The target is adhesion G-protein coupled receptor G6 from the barnacle Amphibalanus amphitrite. Its modelled binding site consists mostly of strands and loops, with a small contribution from a helix. The binder is an antibody Fv.

Target sequence: MFRLTICLLVLGAALAKPAEKASDKSANHAAALKSEMLHSQKTAIEVGESRGLSDEPQPLPKPTTNSTDLRQMSYFVLNSGQYYFASTNYPNDDYPNYDYFSFVLDTASGYPMEIYCNPFDVESHPNCDYDWLQLDYTKYCGSGAFYYYGTPIVVEFSSDGSITRPGFYCRVTVP

Starting binder: VH: QVQLQESGPGLVKPSETLSLTCTVSGFSVSDDKWHWVRQAPGKGLEWLGVIYGFGHTNYNTPFTSRLTISVDTSKNQFSLKLSSVTAADTAVYYCARSEFFGFDHWGQGTLVTVSS VL: EIVLTQSPDFQSVTPKEKVTITCRASQSIRFALHWYQQKPDQSPKLLIKHASTLESGIPSRFSGSGSGTDFTLTINSLEAEDAATYYCQQAYTPSLTFGQGTKLEIK

Computed backbone of the complex, before any changes:
């Protein structure tokens, strides 16, 4: 694991090239569905200890479903601590073609969490039409590092039928 | 114990650039989130922006065209530049550290007056 | 932008009395609210984080409550040293905002 490499990538000012964001109306719709899903979710999965002492990030559980329907996504409620998720095969191989996973992250406290994706290397496109990691209604592709802050957060990754990249590692910090 | 200290000129002429530096001790600037907050005389607190770790920034919307926050890891400092200042920019400027965007450590503040 | 509206703007209070200050958010911020105390010519000091968690070193006469849009800071038995301006601050979005402040003075 290249922990020093993570620092160098941040110092290099390398940035993921964000796609054009969803329209305000699309964002309002997603926010409304996200709020309704939070109140109606019955299969929420609590993750982590109620008071963790380790600084080592823990892997998120594997989602039980990979649905595009928000009401069917795996819903993880995270206790205070550090966690991670990564692209399929990371770090040993590129993510596969025709890959997809989805889940929702929320915090037990209700306080927003911080996601830091570094490294991040996904097939570039001006609108992220090919391969993308989506956090709520923002798609990311290309290479670089970025932060994302909120709760709950809907996470989706999709790759198309060609051109794979090394993928990503995203640390999730829950207060 | 994290300590923050603002430094820079206390008087700036209109249309020029306000420039401040925050010196951090007891903690590495690369390891956390560092903010600038200001307070006009007799007024409330106004958040200006944040710099993460080694360079990612987020600015309060009214300041996006005039504000630059930067970090110098070799000096353990972060800095503010606010261009094209007017009398409305007269304020006490604070640097601050946040943990999950709660400001748990503040500098002492430095008054910057914008006047001819 | 999330607007925080505090009430009252100003209150003149007698020592030993209970004081209540409110903060109302323009939209739900769940529990992502902090309270600060600022004495004249001093930097702000964090009192309460996450709506209700008392910061280390803050006297137990201070407490916070609320969630969503309505929050309250309470000083159960006011002391003379509590004369200050109090601010709420939301941390629900990365575009941080403060309330306009509530000034407490001693009669």
């Amino acid at each position: 694991m290249f922990r020093l490499t993570i620092c160098l990538l941040v110092l290099g000012a390398a940035l993921a090239k964000p796609a054009e964001k969803a329209s305000d109306k699309s964002a309002n719709h997603a926010a409304a569905l996200k709020s309704e899903m939070l109140h109606s979710q019955k299969t929420a999965i609590e993750v982590g200890e109620s008071r963790g002492l380790s600084d080592e990030p823990q892997p998120l559980p594997k989602p039980t479903t990979n649905s595009t329907d928000l009401r069917q996504m795996s819903y993880f409620v995270l206790n205070s601590g550090q966690y991670y998720f990564a692209s399929t095969n990371y770090p040993n191989d590129d993510y596969p073609n025709y890959d997809y996973f989805s889940f929702v992250l929320d915090t037990a406290s209700g306080y927003p969490m911080e996601i830091y994706c570094n490294p991040f290397d996904v097939e570039s496109h001006p609108n992220c039409d090919y391969d993308w990691l989506q956090l709520d209604y923002t798609k990311y592709c290309g290479s670089g590092a970025f932060y994302y802050y909120g709760t709950p957060i809907v996470v989706e990754f999709s790759s198309d039928g060609s051109i794979t990249r090394p993928g990503f590692y995203c640390r999730v910090t829950v207060p | 114990q994290v300590q923050l200290q603002e430094s820079g000129p206390g008087l700036v002429k209109p249309s020029e650039t306000l420039s401040l530096t925050c010196t951090v001790s007891g903690f590495s600037v690369s390891d956390d989130k560092w903010h600038w907050v200001r307070q006009a005389p007799g007024k409330g607190l106004e958040w200006l922006g944040v710099i993460y770790g080694f360079g990612h920034t987020n600015y309060n919307t009214p300041f996006t065209s005039r504000l630059t926050i930067s970090v110098d890891t070799s000096k353990n400092q972060f800095s503010l530049k606010l261009s094209s200042v007017t009398a409305a920019d007269t304020a006490v400027y604070y640097c601050a550290r946040s943990e999950f965007f709660g400001f748990d450590h503040w500098g002492q503040g430095t008054l910057v007056t914008v006047s001819s | 932008e999330i607007v925080l509206t505090q009430s009252p703007d100003f209150q003149s209070v007698t020592p030993k009395e209970k004081v209540t200050i409110t903060c109302r958010a323009s939209q739900s911020i769940r529990f992502a609210l902090h309270w600060y105390q600022q004495k004249p010519d001093q930097s702000p000091k964090l009192l309460i984080k996450h709506a209700s968690t008392l910061e280390s070193g803050i006297p137990s006469r201070f407490s916070g409550s609320g969630s969503g849009t309505d929050f309250t800071l309470t000083i159960n038995s006011l002391e003379a040293e509590d004369a200050a301006t109090y601010y709420c601050q939301q941390a629900y979005t990365p575009s941080l905002t403060f309330g306009q402040g509530t000034k407490l003075e001693i009669k």

Numbering runs sequentially along each chain and follows no antibody scheme. Much of the site lies within target D106 to E114 and F146 to P152. All structures and binding effects here are computational predictions, not experimental measurements.

Each variant is made from the running best, initially the starting binder, and compared with it.

What does heavy-chain F54I + light-chain R30I + light-chain Y92F do?

Result: The variant scores below the start. It removes a ring from CDR-H2, a positive charge from CDR-L1 and a hydroxyl from CDR-L3. Neither binder can be placed reliably on the target, so contacts cannot explain the drop.

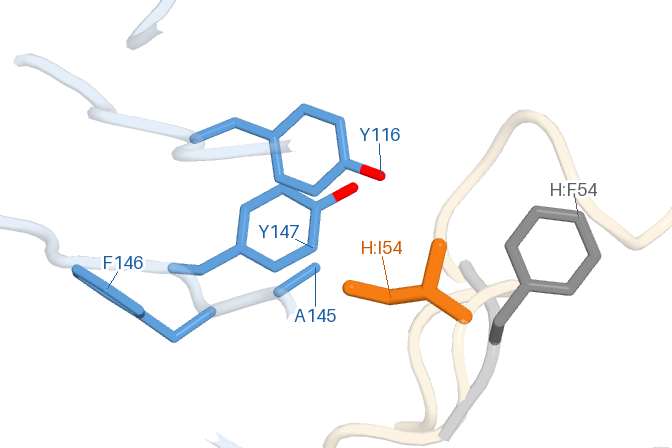
Heavy-chain F54I is overlaid near target Y116, A145, F146 and Y147, with the old side chain gray, the new one orange and target residues blue. Only one of the repeated predictions is pictured each time, with dashes for its possible hydrogen bonds; the text counts only contacts that most of the models share.

How does light-chain A32W + A91F + P94E fare?

Result: Predicted affinity is lower. Two alanines in CDR-L1 and CDR-L3 become bulky aromatics, and a rigid CDR-L3 proline becomes an acid. Crowding is conceivable, but the binding geometry is uncertain both before and after.

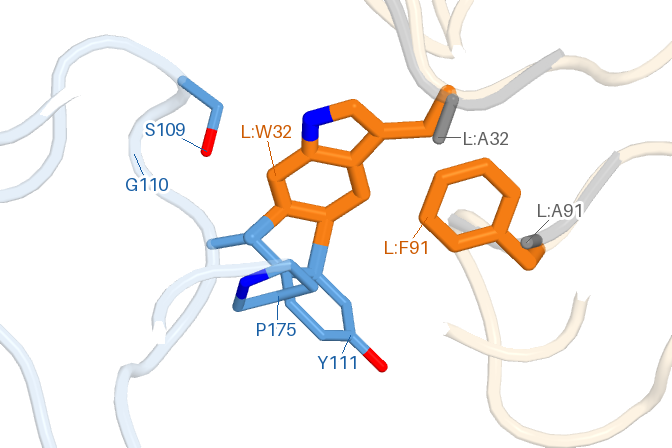
Light-chain A32W + A91F is overlaid near target S109, G110, Y111 and P175.

What happens with heavy-chain Y52H + F54N?

Result: This variant is expected to be a weaker binder. Both CDR-H2 aromatics become smaller and more polar. Without a dependable model of either complex, their separate effects are unknown.

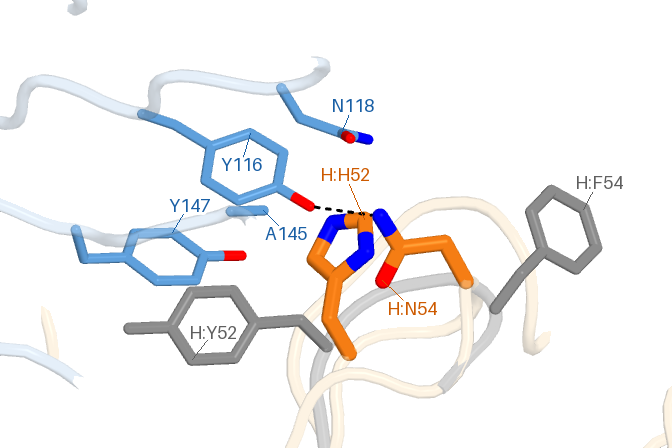
Heavy-chain Y52H + F54N is overlaid near target Y116, N118, A145 and Y147.

What is the effect of light-chain Y92V?

Result: It scores below the start. Since this is the only replacement, the CDR-L3 position appears to prefer tyrosine to a short, branched side chain, although no trustworthy contacts show why.

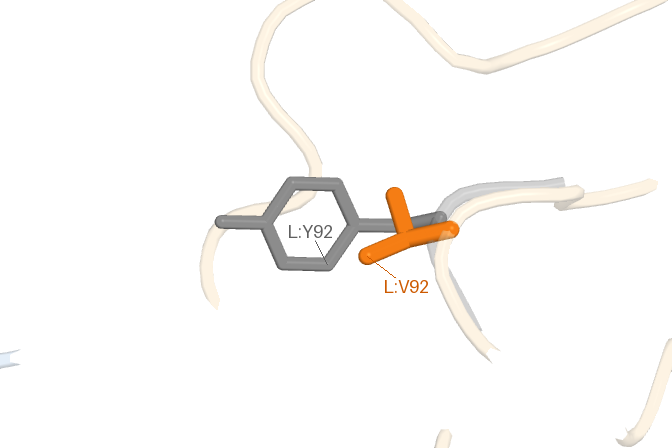
Light-chain Y92V is overlaid, with no target residue near enough to draw.

How does heavy-chain H56Q compare?

Result: Predicted affinity is far higher, and this variant becomes the running best. With histidine, the binder had no well-defined placement. Now the CDR-H2 glutamine lies against target Y147 and hydrogen-bonds to its backbone. A flexible side chain ending in an amide plausibly suits the exposed backbone of this strand.

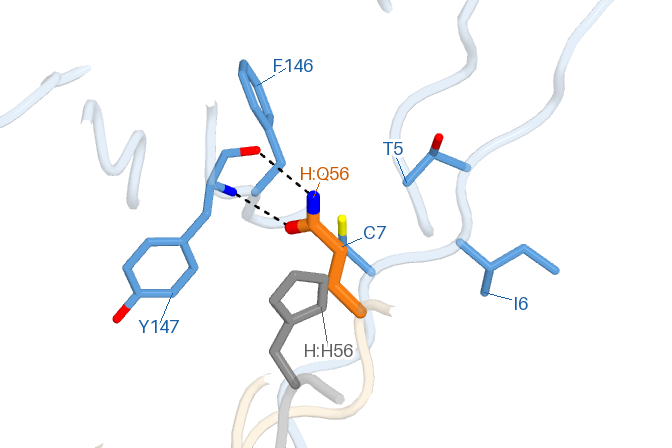
Heavy-chain H56Q is shown with target T5, I6, C7, F146 and Y147.

What follows from heavy-chain F54N + light-chain F31K?

Result: The pair scores above the running best, and both replacements are carried forward. Heavy-chain F54 rested against target Y116, A145, F146 and Y147, whereas asparagine keeps only Y147. Light-chain position 31, in CDR-L1, merely grazes target S109, G110 and Y111 with either side chain. The contacts do not explain the gain, and neither replacement can take the credit alone.

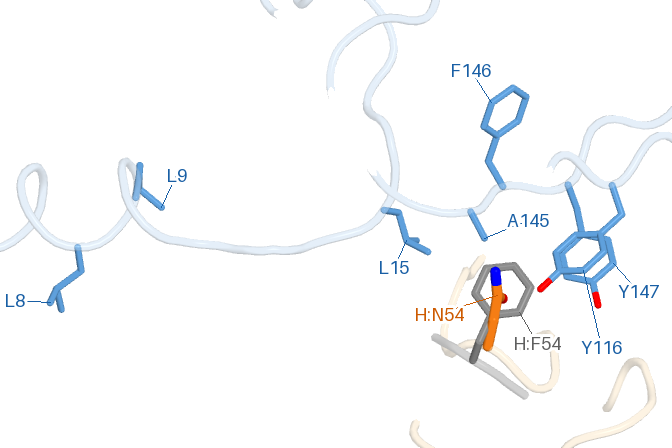
Heavy-chain F54N is shown with target residues including Y116, A145, F146 and Y147.

How does heavy-chain K33R + Y52E + N54D fare?

Result: It is expected to be a much weaker binder. Previously, heavy-chain K33 in CDR-H1 formed a salt bridge with target E114, while heavy-chain Y52 and N54 lay against target Y147. The variant cannot be positioned with confidence. Adding two acids near target E114 may cause repulsion, and losing the tyrosine ring may also cost packing.

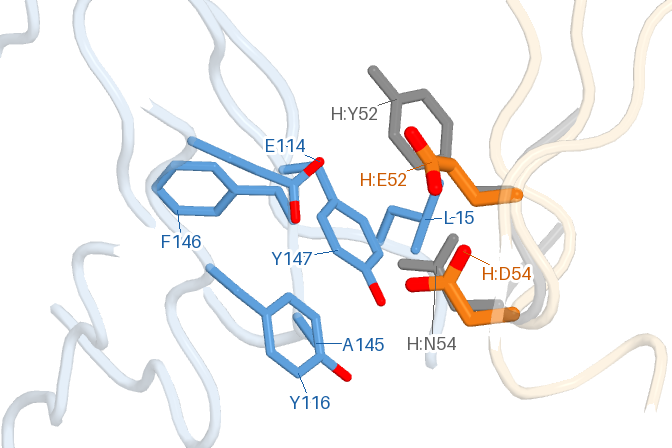
Heavy-chain Y52E + N54D is overlaid near target E114, Y116, F146 and Y147.

What does light-chain R30K + A91F do?

Result: Predicted affinity is far lower. In the running best, light-chain R30 forms a salt bridge with target D106 and touches target G110, while the backbone of light-chain A91 hydrogen-bonds to target Y149. No reliable complex emerges for the variant. Lysine keeps the charge but lacks arginine's broad, flat tip, and phenylalanine may crowd the interface. Either could be responsible.

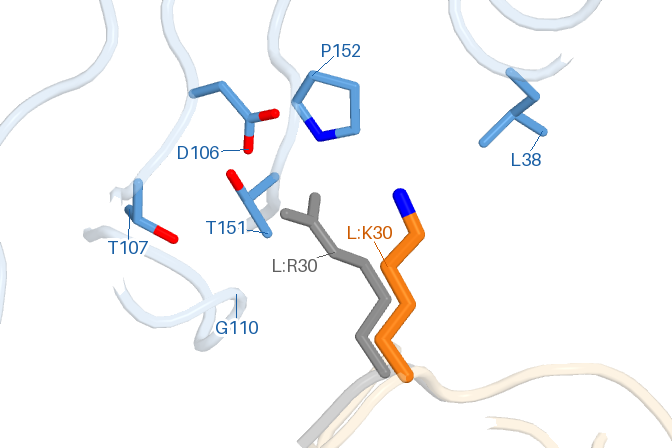
Light-chain R30K is overlaid near target D106, T107, G110, T151 and P152.

What happens with heavy-chain Q56N?

Result: The variant scores far below the running best. Glutamine contacted target Y147 and bonded to its backbone, but with asparagine the whole placement becomes uncertain. The same amide sits on a side chain one carbon shorter, which suggests that reach matters as well as polarity.

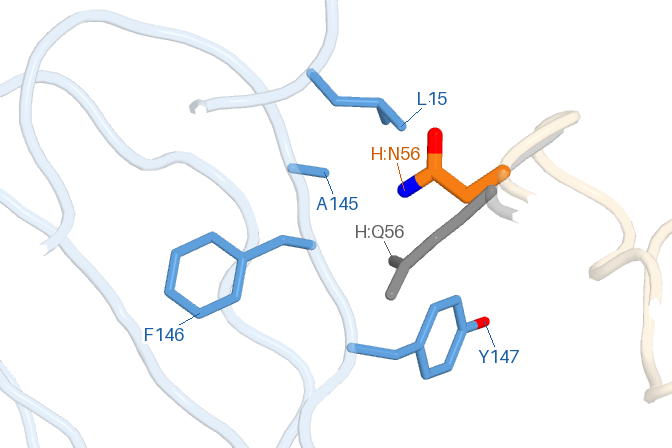
Heavy-chain Q56N is overlaid near target L15, A145, F146 and Y147.

What is the effect of heavy-chain N54Y + light-chain H34F?

Result: Predicted affinity is much lower. The new tyrosine keeps the contact with target Y147, hydrogen-bonds to its backbone and also reaches target A145 and F146. However, heavy-chain Q56 no longer packs against target Y147. In CDR-L1, phenylalanine still meets target Y111 but cannot make the hydrogen bond that light-chain H34 did. One or both losses may outweigh the added contacts.

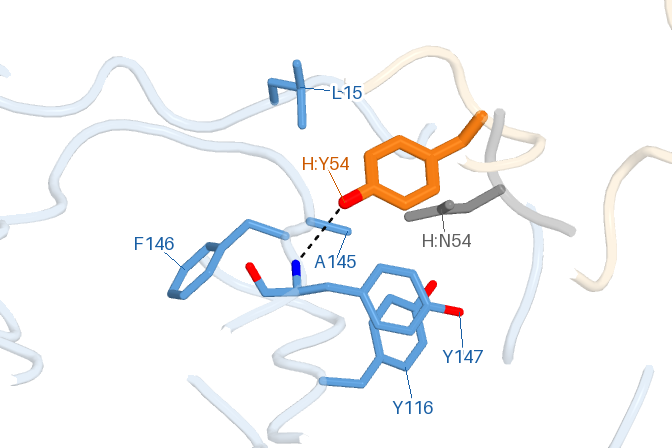
Heavy-chain N54Y is shown with target L15, Y116, A145, F146 and Y147.

How does heavy-chain F101L + light-chain R30Q compare?

Result: A far weaker binder is expected. Leucine replaces the CDR-H3 ring that lay against target Y149, and glutamine removes the charge that paired with target D106. Either loss could matter, but the variant's own contacts are too uncertain to read.

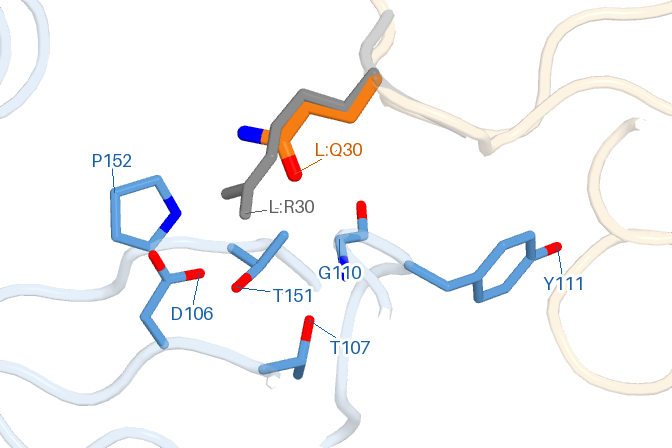
Light-chain R30Q is overlaid near target D106, T107, G110 and Y111.

What follows from heavy-chain G102Y + light-chain A91S?

Result: The variant scores about level with the running best and is not carried forward. Heavy-chain position 102, in CDR-H3, only brushes target Y111 as either glycine or tyrosine. Light-chain S91 keeps the backbone hydrogen bond to target Y149 and adds a hydrogen bond to target Y111. The pair seems tolerated, but the extra bond brings no evident net benefit.

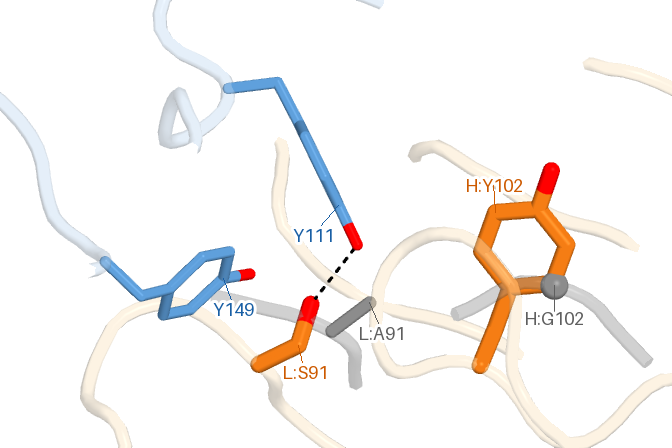
Heavy-chain G102Y + light-chain A91S is shown with target Y111 and Y149.

What does heavy-chain Y52D do?

Result: It scores far below the running best. Aspartate still touches target Y147, as tyrosine did, but heavy-chain N54 and Q56 both lose their hold on that residue. The glutamine bonds to the backbone of target A145 instead, and light-chain Y92 gains a contact with target P112. The tyrosine ring may therefore help align CDR-H2, while an acid may sit poorly near target E114.

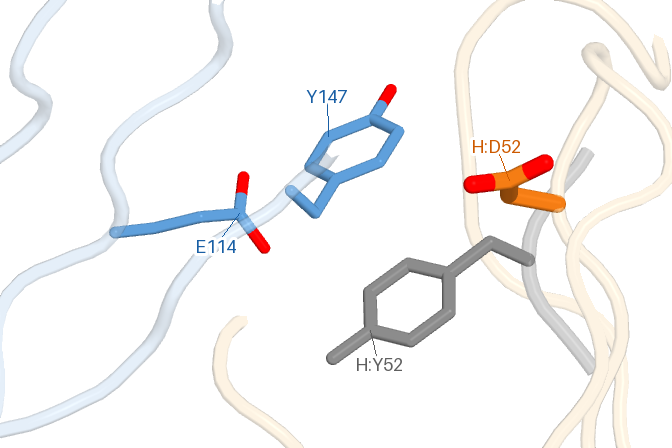
Heavy-chain Y52D is shown with target E114 and Y147.

How does heavy-chain K33R + heavy-chain N54S + light-chain K31I fare?

Result: Predicted affinity is higher, and all three replacements enter the running best. Arginine preserves the salt bridge with target E114, while serine only skims target Y147, where asparagine packed. Isoleucine settles against target S109 and Y111, which lysine hardly reached, and heavy-chain F100 gains a contact with target M113. Closer nonpolar packing along this stretch may explain the gain, though no replacement is tested alone.

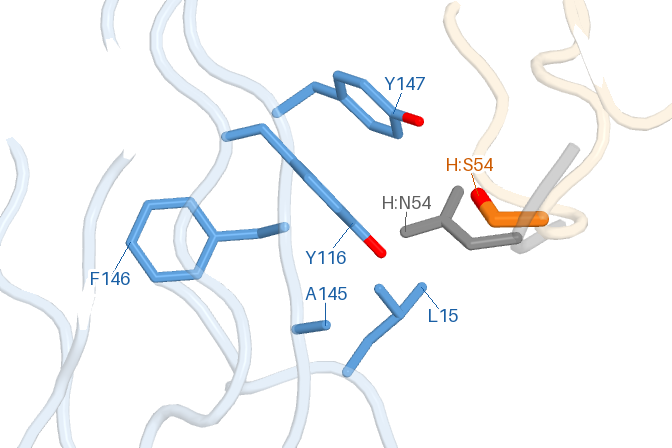
Heavy-chain N54S is shown with target L15, Y116, A145, F146 and Y147.

What happens with light-chain A91L + P94M?

Result: This variant is expected to be a much weaker binder. Both CDR-L3 positions keep their contacts with target Y149, a backbone hydrogen bond from 91 and packing from 94. Elsewhere, heavy-chain Y52 gains a hydrogen bond to target E114, but heavy-chain F100 loses its packing against target M113 and E114. Added bulk or the loss of proline's rigidity may shift how the two chains meet the target.

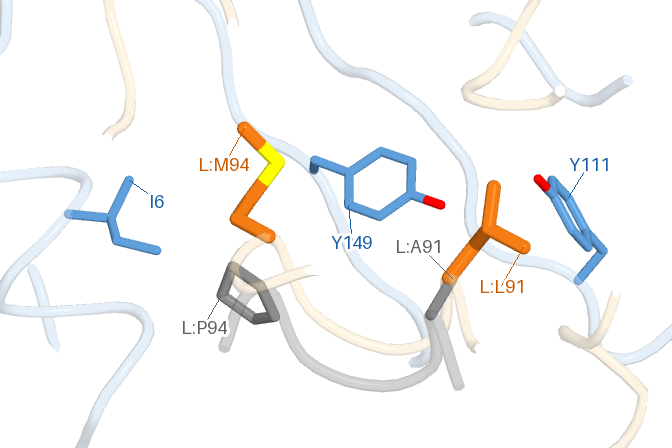
Light-chain A91L + P94M is shown with target I6, Y111 and Y149.

The best design overall differs from the start by heavy-chain K33R + F54S + H56Q and light-chain F31I. Its predicted affinity is far higher than the start's, and its interface is modelled with confidence.

Final binder: VH: QVQLQESGPGLVKPSETLSLTCTVSGFSVSDDRWHWVRQAPGKGLEWLGVIYGSGQTNYNTPFTSRLTISVDTSKNQFSLKLSSVTAADTAVYYCARSEFFGFDHWGQGTLVTVSS VL: EIVLTQSPDFQSVTPKEKVTITCRASQSIRIALHWYQQKPDQSPKLLIKHASTLESGIPSRFSGSGSGTDFTLTINSLEAEDAATYYCQQAYTPSLTFGQGTKLEIK

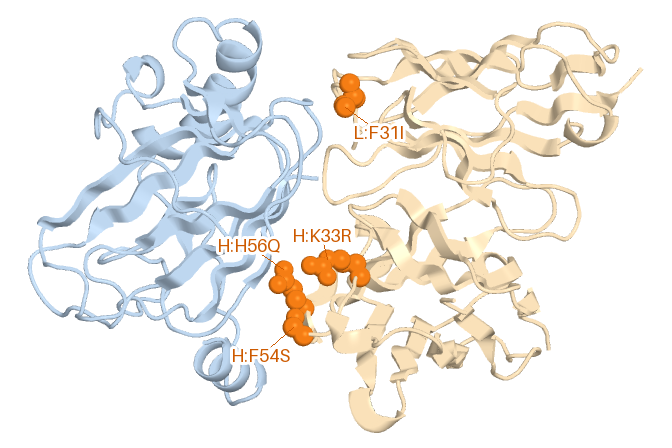
The whole final complex has the target in pale blue, the binder in pale orange and the side chains that differ from the start as orange spheres.

The predictions favor a binder that engages three target tyrosines and two target acids. At target Y147, the clearest preferences are heavy-chain Q56, an amide long enough to reach the backbone, and the aromatic heavy-chain Y52. Single replacements support both, as they do light-chain Y92, which hydrogen-bonds to the backbone of target T151.

The other preferences rest on modelled contacts and combined replacements. Target Y111 is surrounded by light-chain I31, A32, H50 and the hydrogen-bonding H34, along with heavy-chain F100, whose large nonpolar side chain also meets target M113, E114, T173 and P175. Target Y149 takes the rings of heavy-chain F101 and light-chain P94, plus a backbone bond from light-chain position 91, where a small alanine or serine fits. Target D106 pairs with arginine at light-chain 30, and target E114 with arginine or lysine at heavy-chain 33. Heavy-chain 54 can remain small and polar.

The predictions argue against histidine or asparagine at heavy-chain 56, an acid at heavy-chain 52 and valine at light-chain 92. Less certainly, they also disfavor bulk at light-chain 32 or 91 and giving up light-chain R30, H34 or P94 or heavy-chain F101.